# Designing a minibinder against an SRPBCC family protein

The target, an SRPBCC family protein from Bacteroidota: MTEFISERVEVTAPRSDVYNFLSDFTNFEHLMPEQIKNWKADEESCSFRIEGMADLSMRIASKSQDKNIHIVADGKNPIDYTLDCYLFEKSEDSCKVEIAFQADLNPFIKAMAARPLQNFVDMLAERLQKHFA

The starting binder, 73 residues long: SEKIEKLLEKYEKLFEKIDRVFDKARNGEEVEEESEVELELSSSSSSAGALVVAAAFYLLASVIVLQKAVNNQ

The two are predicted to dock like this:
């Protein structure tokens, strides 16, 4: 089991605002780049196609109010992976966020993808920070 | 197998391109696309954020595709 955890970034918004944003996949439609095709979402799940690559889907498997959102691979998937968003109190108008990616990777793939996957979780956290900036 | 070796080489190059996109975005530099997967740069001057998100999803999809190929051998 392999896990990549982002740096903990400060987000200039109340923890509840960040939680509410992350808890509903329909909030992300207008943020998707043009390479993401066939975006379909409801509050707890989404599916889309990444041009030239694959179809993906995921769902919120559990969430803890204002603390975390646990997202898992949905549908038929060759691997199970998770994305977790952790929220930490900082002040009334700010919080800290940490993103974690977890998957059971073949050792060769882990060795090759370790650096880009670490960058992946860090970039997700930074994008969330910029969204509320 | 030979199929897996060639696939790993292809995706290794893709991962290097994705890392360059991430590095340039973190340094505040303008990002130019280059990818076998056609991570094409928009002509918009402020599209660096969109390219980073696309690269992140291409990375996720690549890991999934590659793991599937290895598991099927």

The site combines the target's helical stretch from Phe108 to Arg127, strand residues such as Phe48 and Leu56, and loops carrying Pro33, Ile50 and Met53. The binder meets it mainly with helices 1 and 3. Nothing here is measured: every structure and outcome is computed. Each trial mutates the binder and compares it with the baseline, the best design so far.

## Phenylalanine in place of Leu59

Does this mutation enhance affinity, reduce it or leave it alone? It enhances predicted affinity and enters the baseline. Both side chains reach from helix 3 to the target's Pro116, Leu117 and Phe120. The larger ring may fill this nonpolar patch better, although binder Tyr11 and Val63 lose contacts.

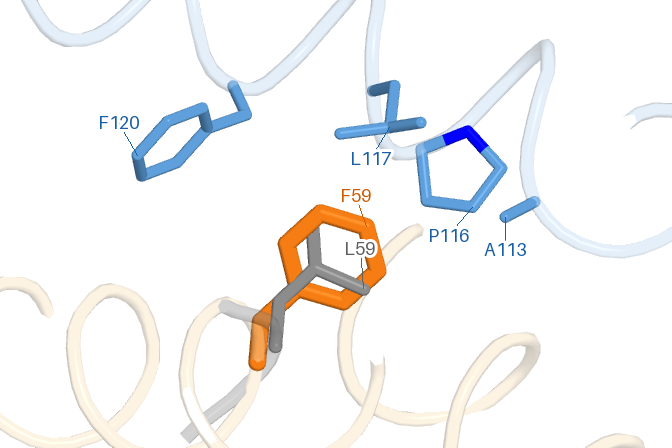
Phenylalanine replaces Leu59 near Pro116, Leu117 and Phe120, with the old side chain gray, the new one orange and target residues blue. Dashes in these pictures mark polar contacts in a single prediction; the discussion ignores those that don't recur across predictions.

## Lysine in place of Glu12, asparagine of Asp19, isoleucine of Ala61 and glutamate of Val65

Are these mutations worth keeping? Yes, predicted binding improves, and all are carried forward. In helix 1, Lys12 still touches the target's Met112, while Asn19 gives up the salt bridge to Arg115 but retains the hydrogen bond to Asn119. In helix 3, Ile61 extends beyond the target's Met53 to Ile50 and Leu56, and Glu65 settles against Ala54. Fuller packing may help, but no single mutation can be credited.

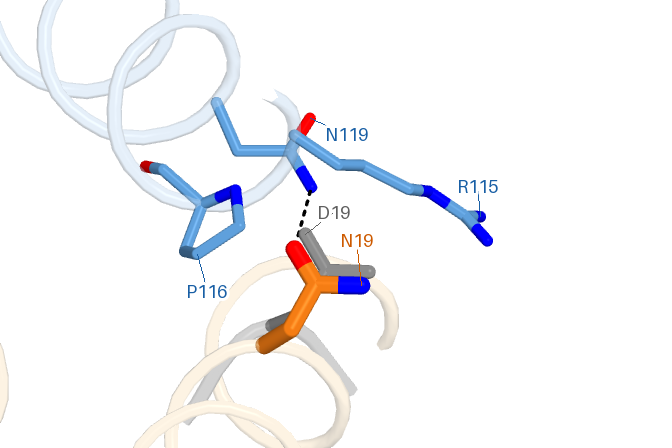
Asparagine replaces Asp19 beside the target's Arg115, Pro116 and Asn119.

## Threonine in place of Lys68

Is there a binding penalty? None is predicted, and no bonus either, so the baseline stands. Both residues touch the target's Pro78 from late in helix 3, suggesting that lysine's charge contributes little.

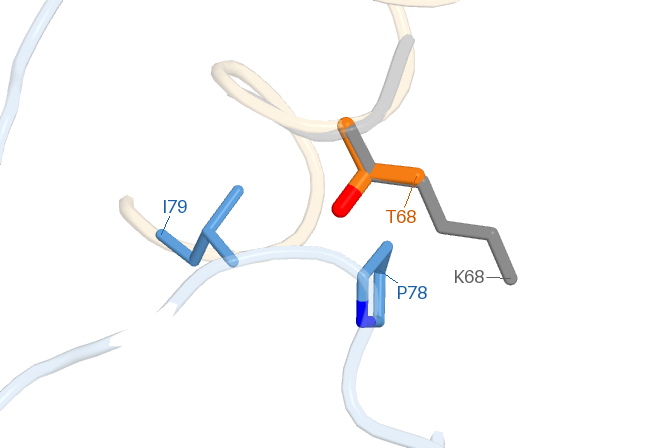
Threonine replaces Lys68 near the target's Pro78 and Ile79.

## Proline in place of Phe15

Does proline here strengthen or weaken binding? It is predicted to weaken it greatly and is dropped. Phe15 lies against the target's Met112 and Ala113, whereas the variant has no reliable placement. Proline probably both sacrifices that packing and disrupts helix 1.

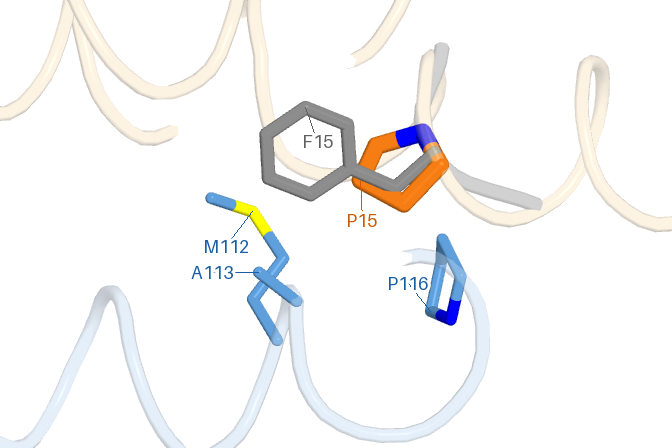
Proline replaces Phe15 near the target's Met112, Ala113 and Pro116.

## Glutamate in place of Gly49

Which binds more strongly, this variant or the baseline? The baseline, by a wide predicted margin. Gly49 in helix 3 only grazes the target's Arg127. Glutamate could in principle pair with arginine, but no convincing complex emerges, perhaps because there is too little room.

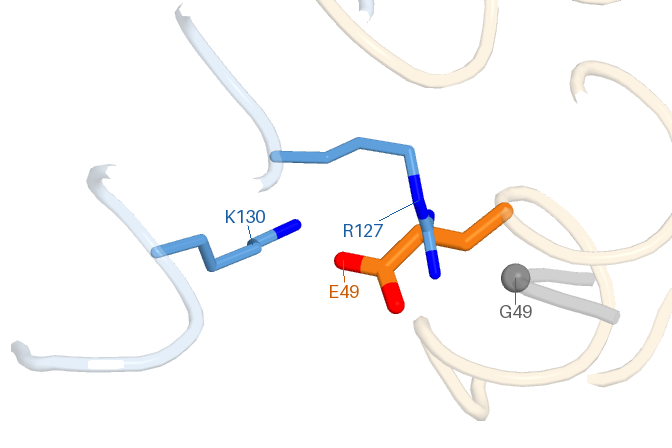
Glutamate replaces Gly49, overlaid on the earlier design's pose near the target's Arg127 and Lys130.

## Glutamate in place of Lys12, alanine of Ile61, valine of Glu65 and asparagine of Gln67

How does this set alter the interaction? The modelled interaction is diminished, and the set is discarded. The first three mutations restore starting residues: Glu12 still meets the target's Met112, Ala61 loses Leu56, and Val65 only brushes Met53 and Ala54. Asn67 keeps glutamine's contacts and adds a hydrogen bond to the backbone of the target's Asp104. Thinner packing may be responsible, but the effects cannot be separated.

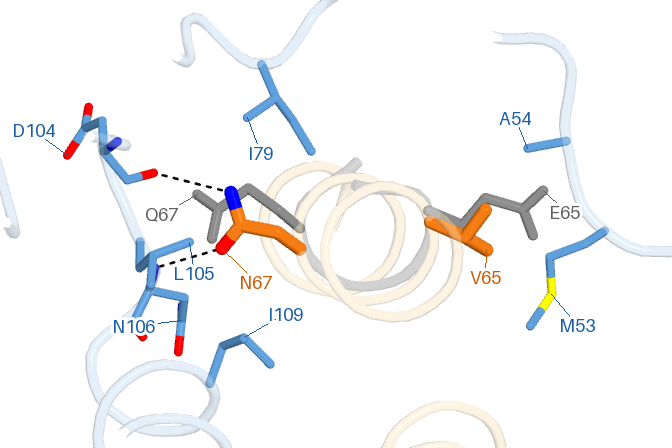
Asparagine replaces Gln67 and valine replaces Glu65 near the target's Met53, Ala54, Ile79 and Asp104 to Asn106.

## Aspartate in place of Tyr58

Is this mutation favorable, unfavorable or neutral? It is strongly unfavorable for predicted affinity and is set aside. Tyr58 in helix 3 covers the target's Ile50 and Met53, which aspartate scarcely reaches. A short, charged side chain seems ill suited to these greasy neighbors.

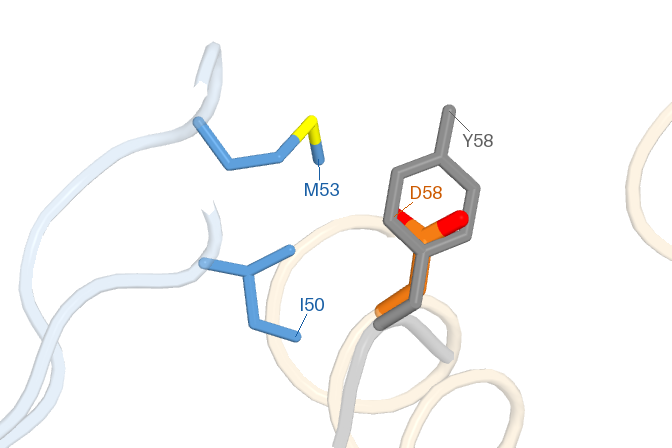
Aspartate replaces Tyr58 beside the target's Ile50 and Met53.

## Leucine in place of Asn19

Would leucine be worth adopting? No, predicted binding declines sharply. Asn19 rests on the target's Arg115 and Pro116 and hydrogen-bonds to Asn119, as the original aspartate does. Leucine's side chain cannot make that bond, which may explain why the binder's position becomes uncertain.

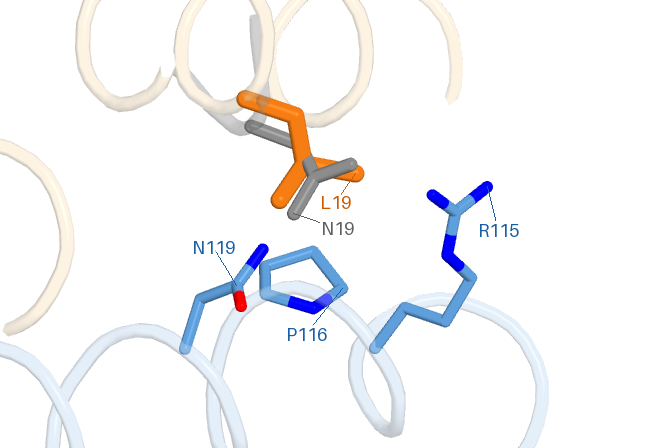
Leucine replaces Asn19 near the target's Arg115, Pro116 and Asn119.

## Leucine in place of Phe15, alanine of Ser42, phenylalanine of Val52 and histidine of Tyr58

Do these mutations carry a penalty? Yes, a large predicted one, and none is kept. In the baseline, Phe15 contacts the target's Met112 and Ala113, the loop residue Ser42 makes a backbone hydrogen bond to Gln35, Val52 touches Met123, and Tyr58 covers Ile50 and Met53. The variant yields no dependable arrangement, and the blame cannot be apportioned.

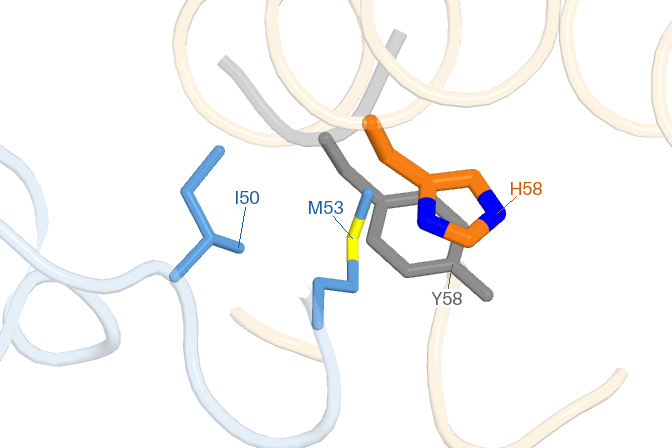
Histidine replaces Tyr58 near the target's Ile50 and Met53.

## Proline in place of Ile61

Is binding expected to grow stronger or weaker? Much weaker, so isoleucine stays. Ile61 nestles among the target's Ile50, Met53 and Leu56, while the variant cannot be placed with confidence. Alanine gives a modelled complex here, so proline probably does more than remove bulk, perhaps kinking helix 3.

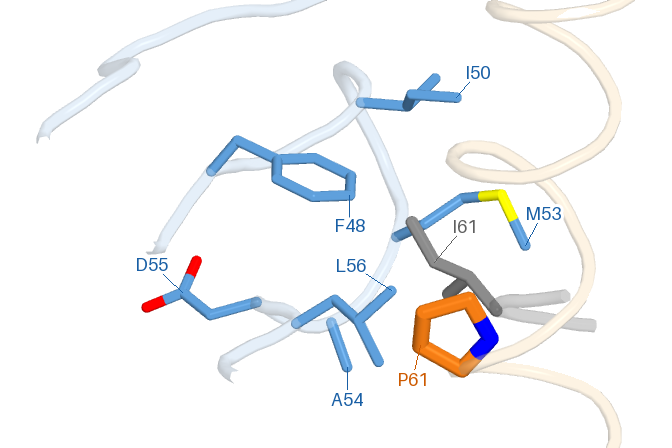
Proline replaces Ile61, overlaid on the earlier design's pose near the target's Phe48, Ile50, Met53 and Leu56.

## Glutamate in place of Tyr58

Which ranks as the stronger binder, variant or baseline? The baseline is predicted to bind more strongly and is retained. Glutamate keeps the target's Met53 but loses Ile50. Its extra carbon may explain why it suffers less than aspartate, though neither matches tyrosine's broad ring.

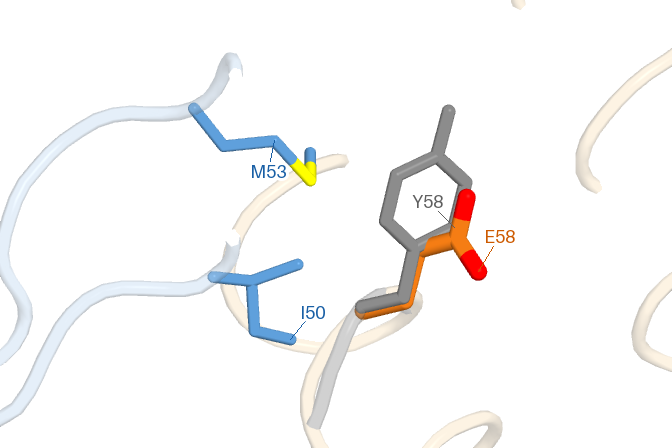
Glutamate replaces Tyr58 beside the target's Ile50 and Met53.

## Leucine in place of Phe57

What does this do to the interaction? The computed interaction is enhanced, and Leu57 joins the baseline. This helix 3 position keeps the target's Ile36 and Phe48 but loses Met32 in this model, while binder Ser44 gains a hydrogen bond to the target's Glu34. The smaller side chain may fit more comfortably, but the contacts offer no clear explanation.

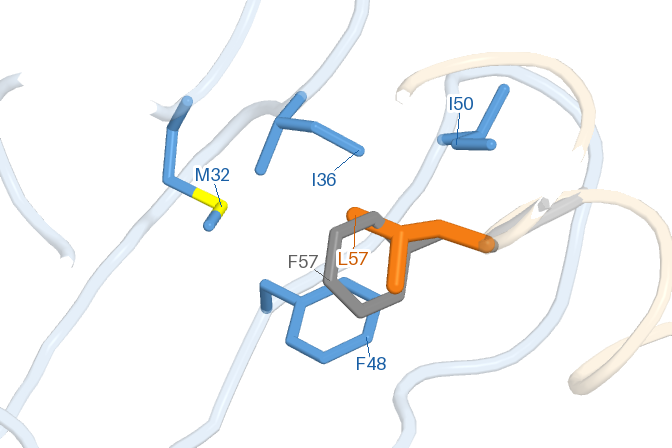
Leucine replaces Phe57 among the target's Met32, Ile36, Phe48 and Ile50.

## Histidine in place of Ser45

Does histidine raise affinity, lower it or neither? Predicted affinity is about the same, and serine remains. Ser45, in a binder loop, makes a backbone hydrogen bond to the target's Glu34, which histidine hardly touches. That bond appears dispensable.

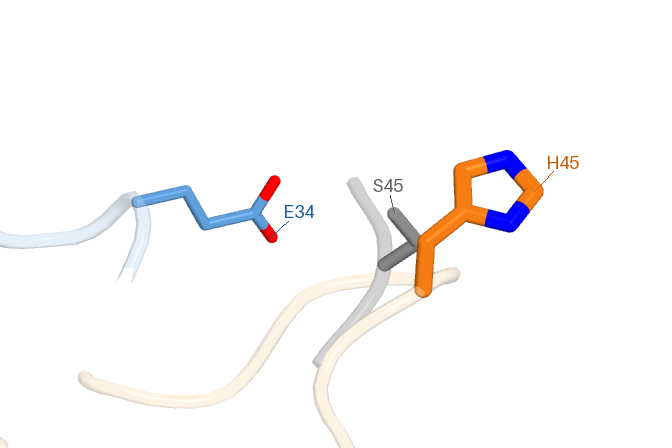
Histidine replaces Ser45 near the target's Glu34.

## Methionine in place of Ala56

Is methionine worth keeping? Yes, binding is predicted to improve, making this the baseline. From helix 3, alanine touches only the target's Phe120, whereas methionine also reaches Met123, Leu124 and Arg127. The long, flexible side chain plausibly fills spare room, outweighing contacts lost by binder Phe22, Ser44 and Val52.

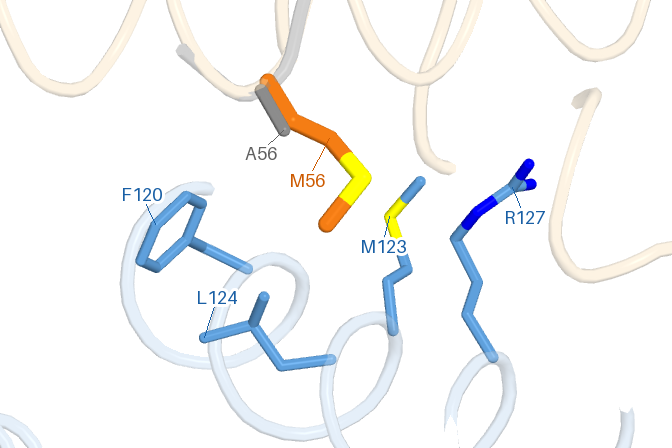
Methionine replaces Ala56 against the target's Phe120, Met123, Leu124 and Arg127.

## Alanine in place of Lys68

Does this cost any binding? The prediction shows neither cost nor gain, so lysine stays. Lys68 now touches the target's Ile79, and alanine meets Pro78 instead. As with threonine, side-chain length and charge seem to matter little.

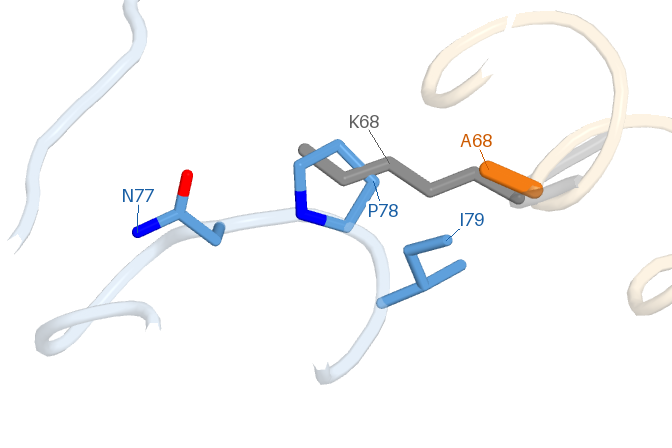
Alanine replaces Lys68 near the target's Asn77, Pro78 and Ile79.

## Glutamate in place of Asp23

Does the longer acid strengthen or weaken binding? Neither; predicted binding holds roughly level, and the baseline is unchanged. Glutamate preserves the salt bridge from helix 1 to the target's Arg115 but loses the hydrogen bond to Asn119. Either acid apparently serves.

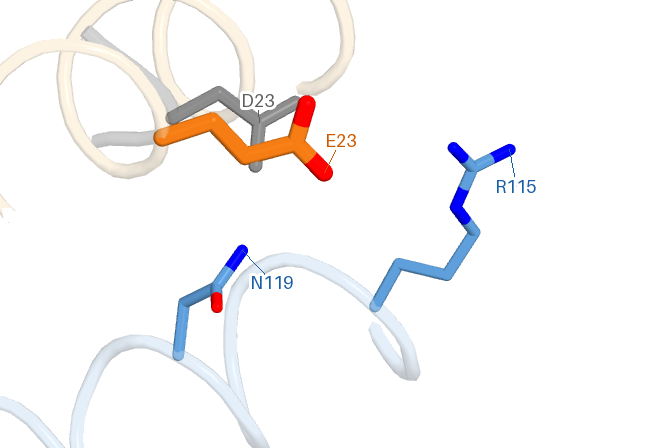
Glutamate replaces Asp23 near the target's Arg115 and Asn119.

## Tryptophan in place of Arg26

Which binds better, this variant or the baseline? The baseline is far stronger in the prediction. Arg26 in helix 1 forms salt bridges with the target's Asp122 and Glu126, hydrogen-bonds to Asn119 and lies against Met123. Bulky, uncharged tryptophan cannot reproduce that network, a likely reason why no trustworthy complex appears.

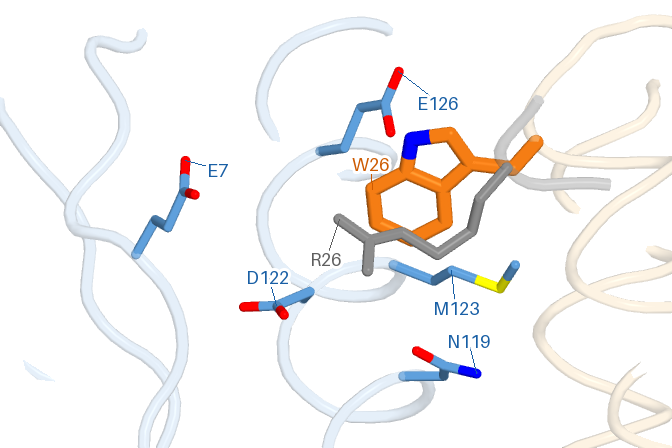
Tryptophan replaces Arg26 near the target's Asn119, Asp122, Met123 and Glu126.

## What this target wants from a binder

The best design overall carries Lys12, Asn19, Met56, Leu57, Phe59, Ile61 and Glu65. It is predicted to bind far better than the start, with a confidently modelled interface.

Its sequence: SEKIEKLLEKYKKLFEKINRVFDKARNGEEVEEESEVELELSSSSSSAGALVVAAMLYFLISVIELQKAVNNQ

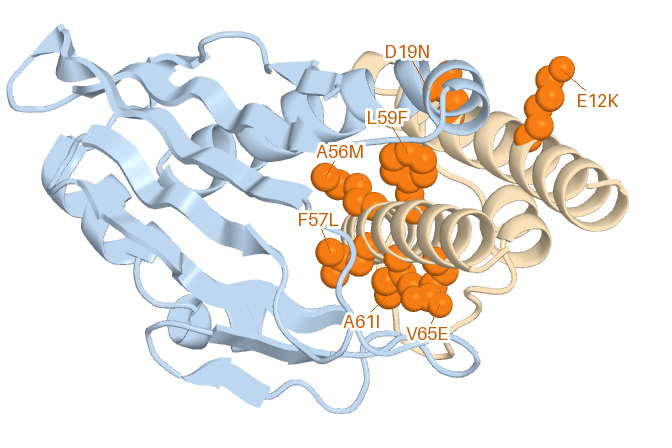
The final complex, with the target pale blue, the binder pale orange and side chains that differ from the start as orange spheres.

The predictions favor a fitted, largely nonpolar face on helix 3: methionine at 56 and phenylalanine at 59 around the target's Phe120, leucine at 57 against Ile36 and Phe48, and tyrosine at 58 over Ile50 and Met53. Isoleucine at 61 fits this pattern, though its gain comes only as part of a group.

On helix 1, they favor phenylalanine at 15 against the target's Met112, a hydrogen-bonding residue at 19 for Asn119, and arginine at 26 for Asp122 and Glu126. Either acid at 23 pairs with the target's Arg115, and binder positions 45 and 68 tolerate the replacements tried.

The predictions argue against proline at helical positions 15 and 61, acids at 58, glutamate at 49, and trading the polar residues at 19 and 26 for hydrophobic ones.